# Nanobody substitutions against elongation factor Ts

The target is mitochondrial elongation factor Ts (tsfm) from Dictyostelium discoideum.

Target sequence: PTELVVQLRKKTQSPVQECKKALQASNNDMDGAIKWLLEKGKATAEKLKSRVSAEGIISVLVDSGSGKAVILEMNSETDFVSRGDIFRNLARDISKATLSNPISGGKLAENGILELDPTQVENIYPIKINITNEDGVAEEMTIKDSIVRIVSKLRENIVIRRASFIQPLNNNNNNSKSYISSYAHDSTSEKKDVGRLGSIVQFEYQGDCNNMNSLKEFANQLAIHIVSNSPSVVTVNDIPSSVLEECKNNNKNPESLYDDMVLYEQSYMYSPDHSVKQYLEILSEKLGIKNLSVKTFRRYAIGETAERV

Starting nanobody, numbered sequentially along the chain: QLQLVESGGGLVQAGGSMRLSCAASGTFSNWAMGWHRQAPGKQRELVARIFSGNTDYDDSVKGRFTISRDNTKNTVYLQMNSLKVEDTAVYYCAAGEYHGYNSGYEYDYWGQGTQVTVSS

Backbone model:
């Protein structure tokens, strides 16, 4: 039944031969054929699951209205897949679902950022994907099931490596205000929400900003600074004691860590005569606000935490 | 049945430019779309392909031809610049299934072709 094959392929975007097999196995029942294809996709994804996936993208997303942000690393086996729109759009959809759903679980870091468990992201958060563009109807499924379908299409293992979540400020006693910026560096695309490097940055301040455009511009520039200069902590006091102990055990001056690790001590990329700390103070005064500070940030680069087998 | 319809072919002088269009009657957003050509007496060969935003070109056309895609119009374009007599062929639009990075593509749907003739 050629017409049924065409309808099934349009609905599922599965290969013609697989659509034929699915209809034969399901006695030409369309719903049964769709289920058959999903189950075959699960088997394919399981077979590919052990492959090393060290290429990928970083996705960043900020919801200014709710004061939330997410940064996510998703990996593929080849750069060819990770540069493609199918893979990148999946990452965007996962980030959106993660940001739009109640966060349950995850590990709270000292700076208030929430480190999410990839299996929770995969198994809990629904996304809508559109397998066929012409119908325009997105099919809702778990992130895990959507990955299974995309793996069967792209023929590569796809994993969510890690994700970090910035929560709204919970400090009403100080009348604090928050702003979050993000940046993704993408050498192959003009889009700013996915790339090979990315950052999210949460700011805190008090008072009424007299020029929000200037604050937003600075916040975006600091996100770029973080990507470029690779700090790991905000202040000297945030340096982990284990890192300080290792430095001492190697007979190194702890101050040798500052330019490499400490955001506030770095020369600010957009005003090199000032440290980031000094520039925050200058900008606070200029904007008529108090205590402009970085509450937390996260920077991801492709493959920096991936285990290779 | 999904259909692909080419347009924009014709006669052009060497060194000139031409733009081919391929309209699809169905969705191919998750499939490779491409242009193949067949010169008289020769086998059909891949000219350009676009899949998931990635483009591939035959070496003979790199730097001269550009493939692009408009998913809202279900249309694929081939911009051909600096045309040579050797580019004379029937150009076919095709849609193909991706079988993995090393396994390549299988083209299931073909247009009827549009003639491109480059005169010296």

Every structure and outcome here reflects a computed view of the interface, not a laboratory measurement.

## Step 1: N30I/E97V

N30I/E97V is predicted to weaken binding greatly. In the starting binder, Asn30 in CDR1 rests against target Ile86 and Lys153 and hydrogen-bonds to the Ile131 backbone, while Glu97 in CDR3 meets target Pro15. Both become hydrophobic, but the variant cannot be placed reliably, and neither substitution can be blamed alone.

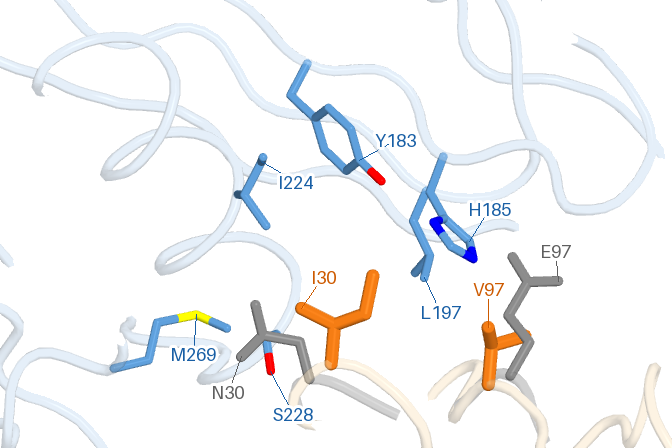
N30I/E97V near target Tyr183, His185 and Leu197, with the old binder overlaid on the new pose, old side chains gray, new ones orange and target residues blue. These views use one predicted model apiece and draw its polar contacts as dashes; the text goes by what most predictions agree on, which may be fewer bonds.

## Step 2: N30D/Y105W

The calculation favors N30D/Y105W, which becomes the parent sequence. The binder shifts, and its residue 30 leaves target Ile86 and Lys153 to touch Pro15 and hydrogen-bond to the Val16 backbone. In CDR3, Tyr105 only grazes target Phe80, whereas the broader Trp105 ring lies against it. Either substitution could supply the gain.

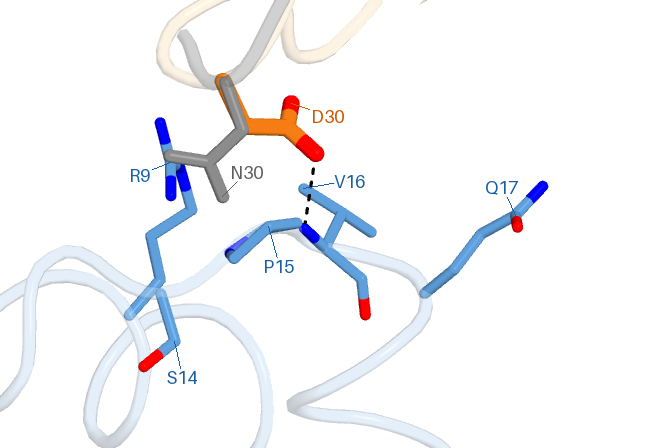
N30D near target Arg9, Pro15 and Val16, with the old binder overlaid on the new pose.

## Step 3: S29E

S29E leaves predicted binding essentially unchanged and is not kept. Binder Ser29 hydrogen-bonds to target Arg9; Glu29 forms a salt bridge instead and also touches Val16. Meanwhile, CDR3 loses contacts with target Arg155 and Thr78, which may cancel any benefit of the charge pair.

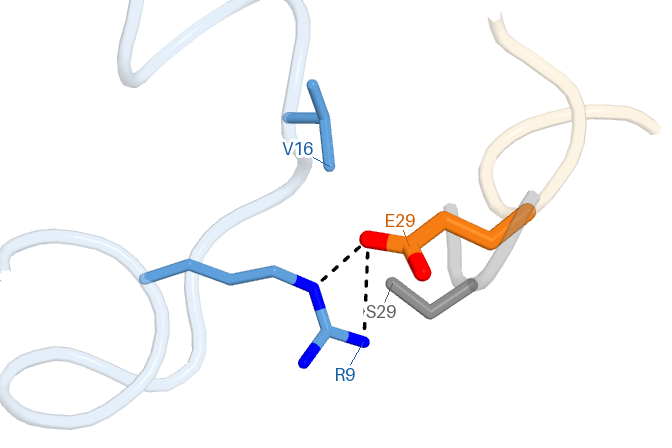
S29E beside target Arg9 and Val16.

## Step 4: G53W

The G53W variant is expected to be a weaker binder. Gly53 in CDR2 has no consistent partner, while Trp53 reaches target Ile86, Ile131, Asn133 and Lys153. However, the binder moves, losing hydrogen bonds to target Arg9, Arg83 and Arg155, and its Asp30 gains salt bridges but approaches the like-charged target Glu18. Accommodating the ring seems to cost more than it returns.

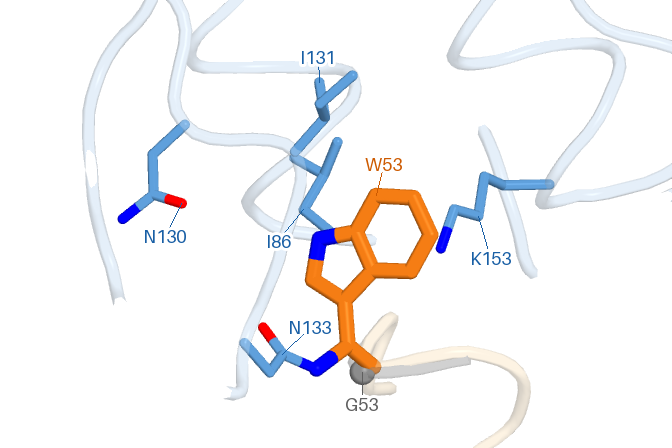
G53W near target Ile86, Ile131 and Lys153, with the old binder overlaid on the new pose.

## Step 5: N54S

N54S is predicted to strengthen binding and joins the parent sequence. Asn54 in CDR2 simply leans on target Phe80. Ser54 keeps that contact and hydrogen-bonds to the Phe80 backbone and to Arg83, suggesting that a short hydroxyl side chain fits this helical surface more closely. As the pose adjusts, binder Phe51 gains contact with target Phe80 and Leu154, and binder Asp30 pairs with target Arg9.

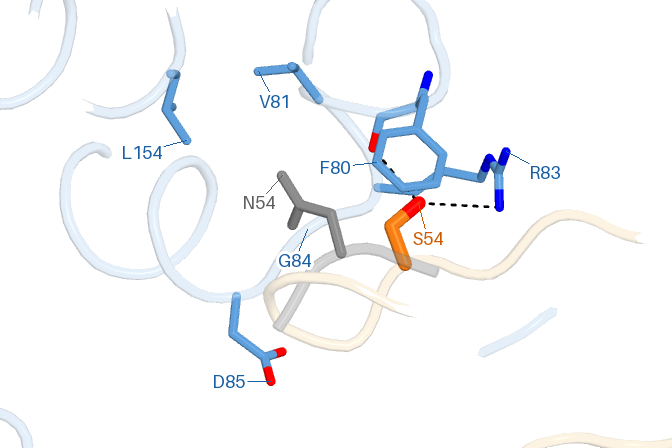
N54S beside target Phe80 and Arg83.

## Step 6: F51W

F51W is strongly disfavored by the calculation. In CDR2, both Phe51 and Trp51 sit against the hydrophobic patch of target Phe80, Ile86 and Leu154. The larger ring may fit awkwardly, but the contacts do not explain so large a drop.

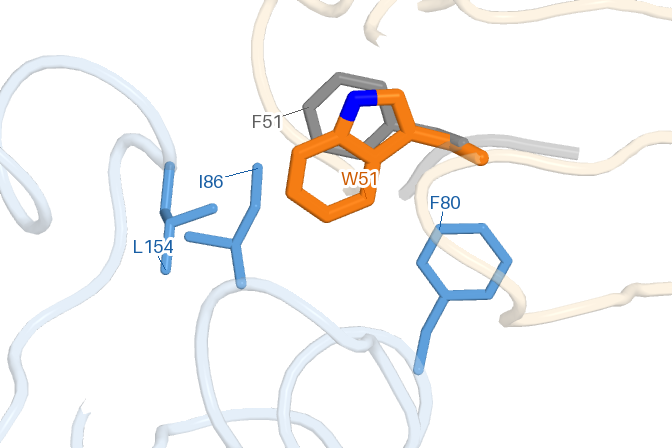
F51W among target Phe80, Ile86 and Leu154.

## Step 7: F51H/S54V/W105V

Together, F51H/S54V/W105V are predicted to diminish binding sharply. All three original binder residues touch target Phe80. The substitutions make one ring more polar, remove a hydrogen-bonding hydroxyl and replace another ring with a small branched group. Any of these could matter, and no dependable pose emerges to separate them.

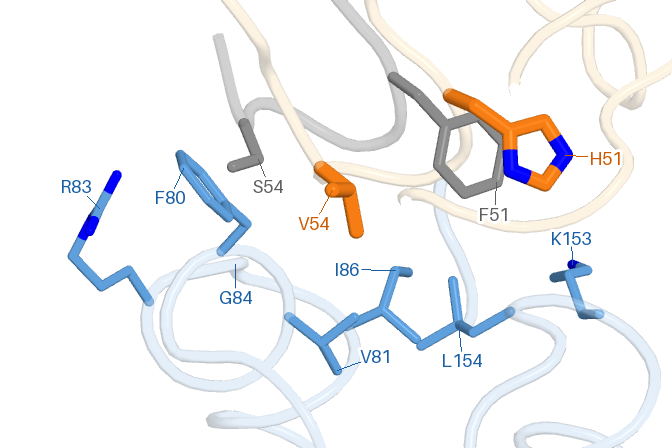
S54V and F51H near target Phe80, Arg83, Ile86 and Leu154.

## Step 8: F28Y/G53H/G100E

F28Y/G53H/G100E is far inferior by the score. Binder Phe28 has no lasting target contact, Gly53 skims target Asp85, and Gly100 brushes target Leu154 and Arg155. Glycines can permit tight turns and close approach, so replacing them may disturb the loops, but the variant's placement is too uncertain to establish a cause.

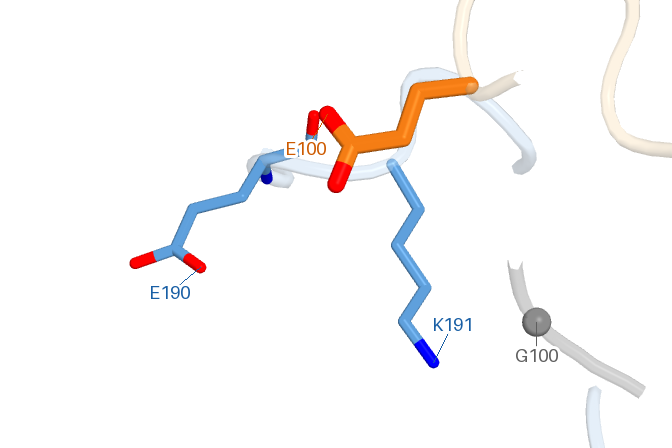
G100E near target Glu190 and Lys191, with the old binder overlaid on the new pose.

## Step 9: W31Y/F51Y/H99M

W31Y/F51Y/H99M is predicted to boost binding slightly, and all three substitutions enter the parent sequence. Binder Tyr31 just reaches target Arg9, whereas Trp31 has no regular partner. Tyr51 retains target Phe80 and Ile86 but not Leu154. Residue 99 exchanges a glancing contact with target Arg155 for a nonpolar one with Pro15, which suits methionine. The salt bridge to target Arg9 also passes from binder Asp30 to Glu97. No single substitution can claim the small gain.

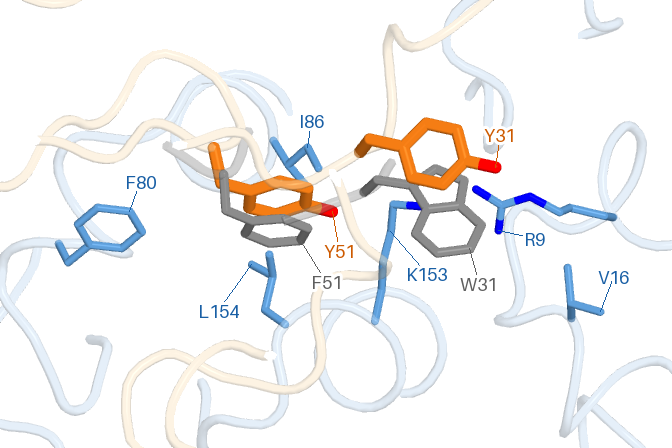
F51Y and W31Y near target Arg9, Phe80 and Ile86.

## Step 10: Y51T

With Y51T, the nanobody is expected to be a much weaker binder. Its Tyr51 covers target Phe80 and Ile86, and the threonine variant finds no convincing placement. A short, branched side chain probably cannot span this hydrophobic surface.

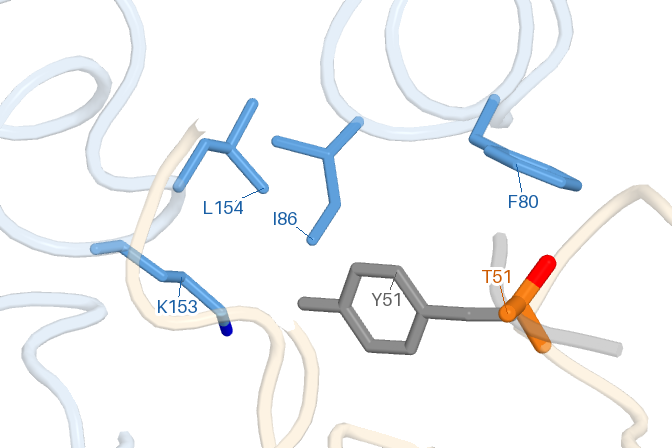
Y51T near target Phe80, Ile86 and Leu154.

## Step 11: S29L/E97W

S29L/E97W is about level by the score, so the parent sequence stands. Binder residue 29 remains peripheral, near target Asn133. Trp97 gives up the glutamate's salt bridge to target Arg9 and hydrogen bond to the Val16 backbone, spreading instead across Arg9, Gln13, Ser14 and Pro15. Broader surface contact may compensate for the lost polar bonds.

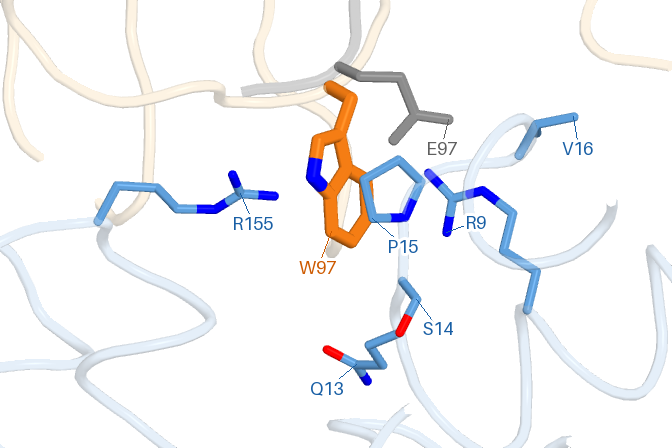
E97W beside target Arg9, Gln13, Ser14 and Pro15.

## Step 12: S52V

The calculation heavily disfavors S52V. Ser52 in CDR2 hydrogen-bonds through its hydroxyl to the backbone of target Asp85 and Ile86. Valine preserves the main-chain bond to Asp85 and the contact with Ile86, but cannot replace the hydroxyl. Nearby, binder Ser54 loses its hydrogen bond to target Arg83, and binder Tyr51 parts from Ile86, suggesting that Ser52 helps seat the whole loop.

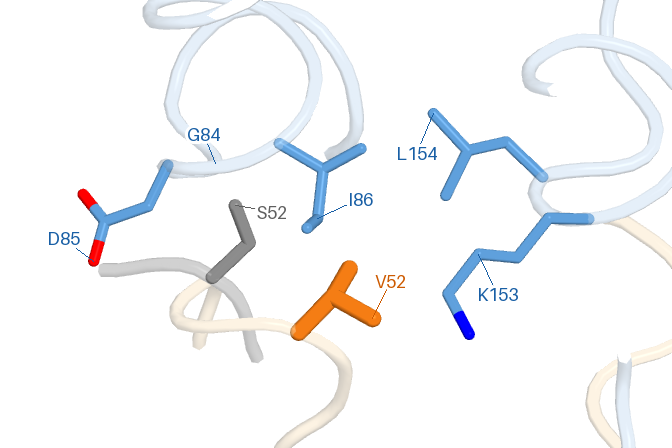
S52V beside target Gly84, Asp85 and Ile86.

## Step 13: D30K

D30K is predicted to weaken binding severely. Binder Asp30 touches target Gln13 and forms a salt bridge with Lys153. Reversing its charge would remove that attraction and could repel target Lys153 and Arg9, although the variant yields no trustworthy pose to confirm this.

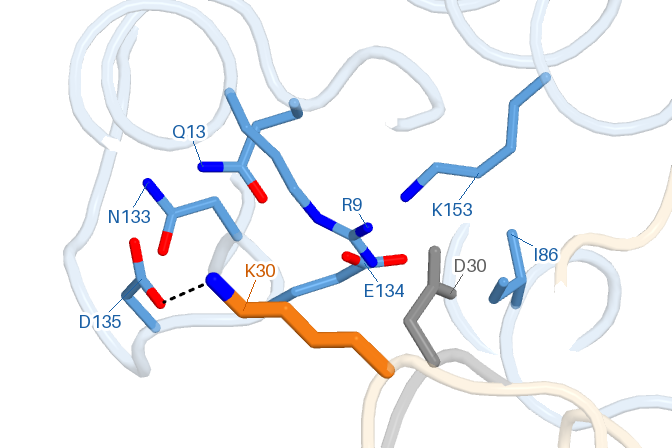
D30K near target Arg9, Gln13 and Lys153.

## Step 14: D30I/Y51L/W105E

By the score, D30I/Y51L/W105E is greatly inferior to the parent sequence. Binder Ile30 loses target Gln13 and Lys153, Leu51 keeps target Phe80 but loses Ile86, and Glu105 abandons Phe80. The binder also shifts, breaking the hydrogen bonds from its Ser52 side chain. The penalty plausibly reflects these combined losses.

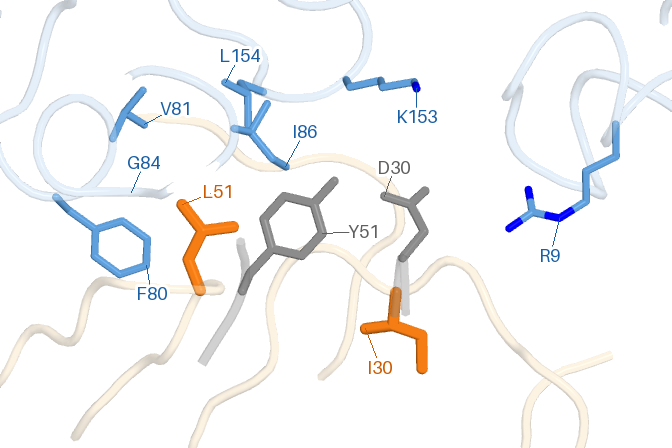
Y51L and D30I near target Phe80, Ile86 and Lys153.

## What this target wants from a binder

The best design is that of step 9, carrying N30D/W31Y/F51Y/N54S/H99M/Y105W. It is expected to be a much stronger binder than the start, and its interface is modelled with confidence.

Final sequence: QLQLVESGGGLVQAGGSMRLSCAASGTFSDYAMGWHRQAPGKQRELVARIYSGSTDYDDSVKGRFTISRDNTKNTVYLQMNSLKVEDTAVYYCAAGEYMGYNSGWEYDYWGQGTQVTVSS

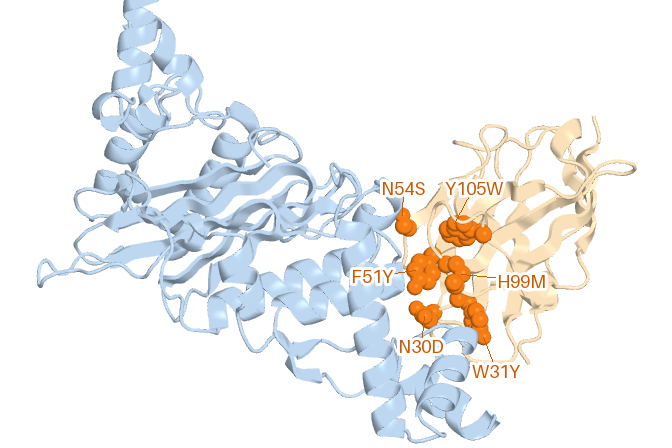
The final complex, with the target pale blue, the binder pale orange and side chains that differ from the start as orange spheres.

The predictions favor aromatic side chains around target Phe80, supplied by binder Tyr51, Tyr98, Tyr101 and Trp105. Position 51 appears sensitive to size, accepting phenylalanine or tyrosine but not tryptophan or threonine. They also favor serines at binder positions 52 and 54, whose small hydroxyl groups reach the target backbone between Phe80 and Ile86.

Toward the charged edge, the favored design pairs binder Asp30 with target Lys153 and binder Glu97 with target Arg9, while Met99 covers target Pro15. Binder positions 29 and 97 appear to tolerate some change.

The calculations argue against lysine at binder position 30, valine at 52 and bulk at Gly53. Added contacts seem to help little when they displace the hydrogen bonds already holding the loops against the target.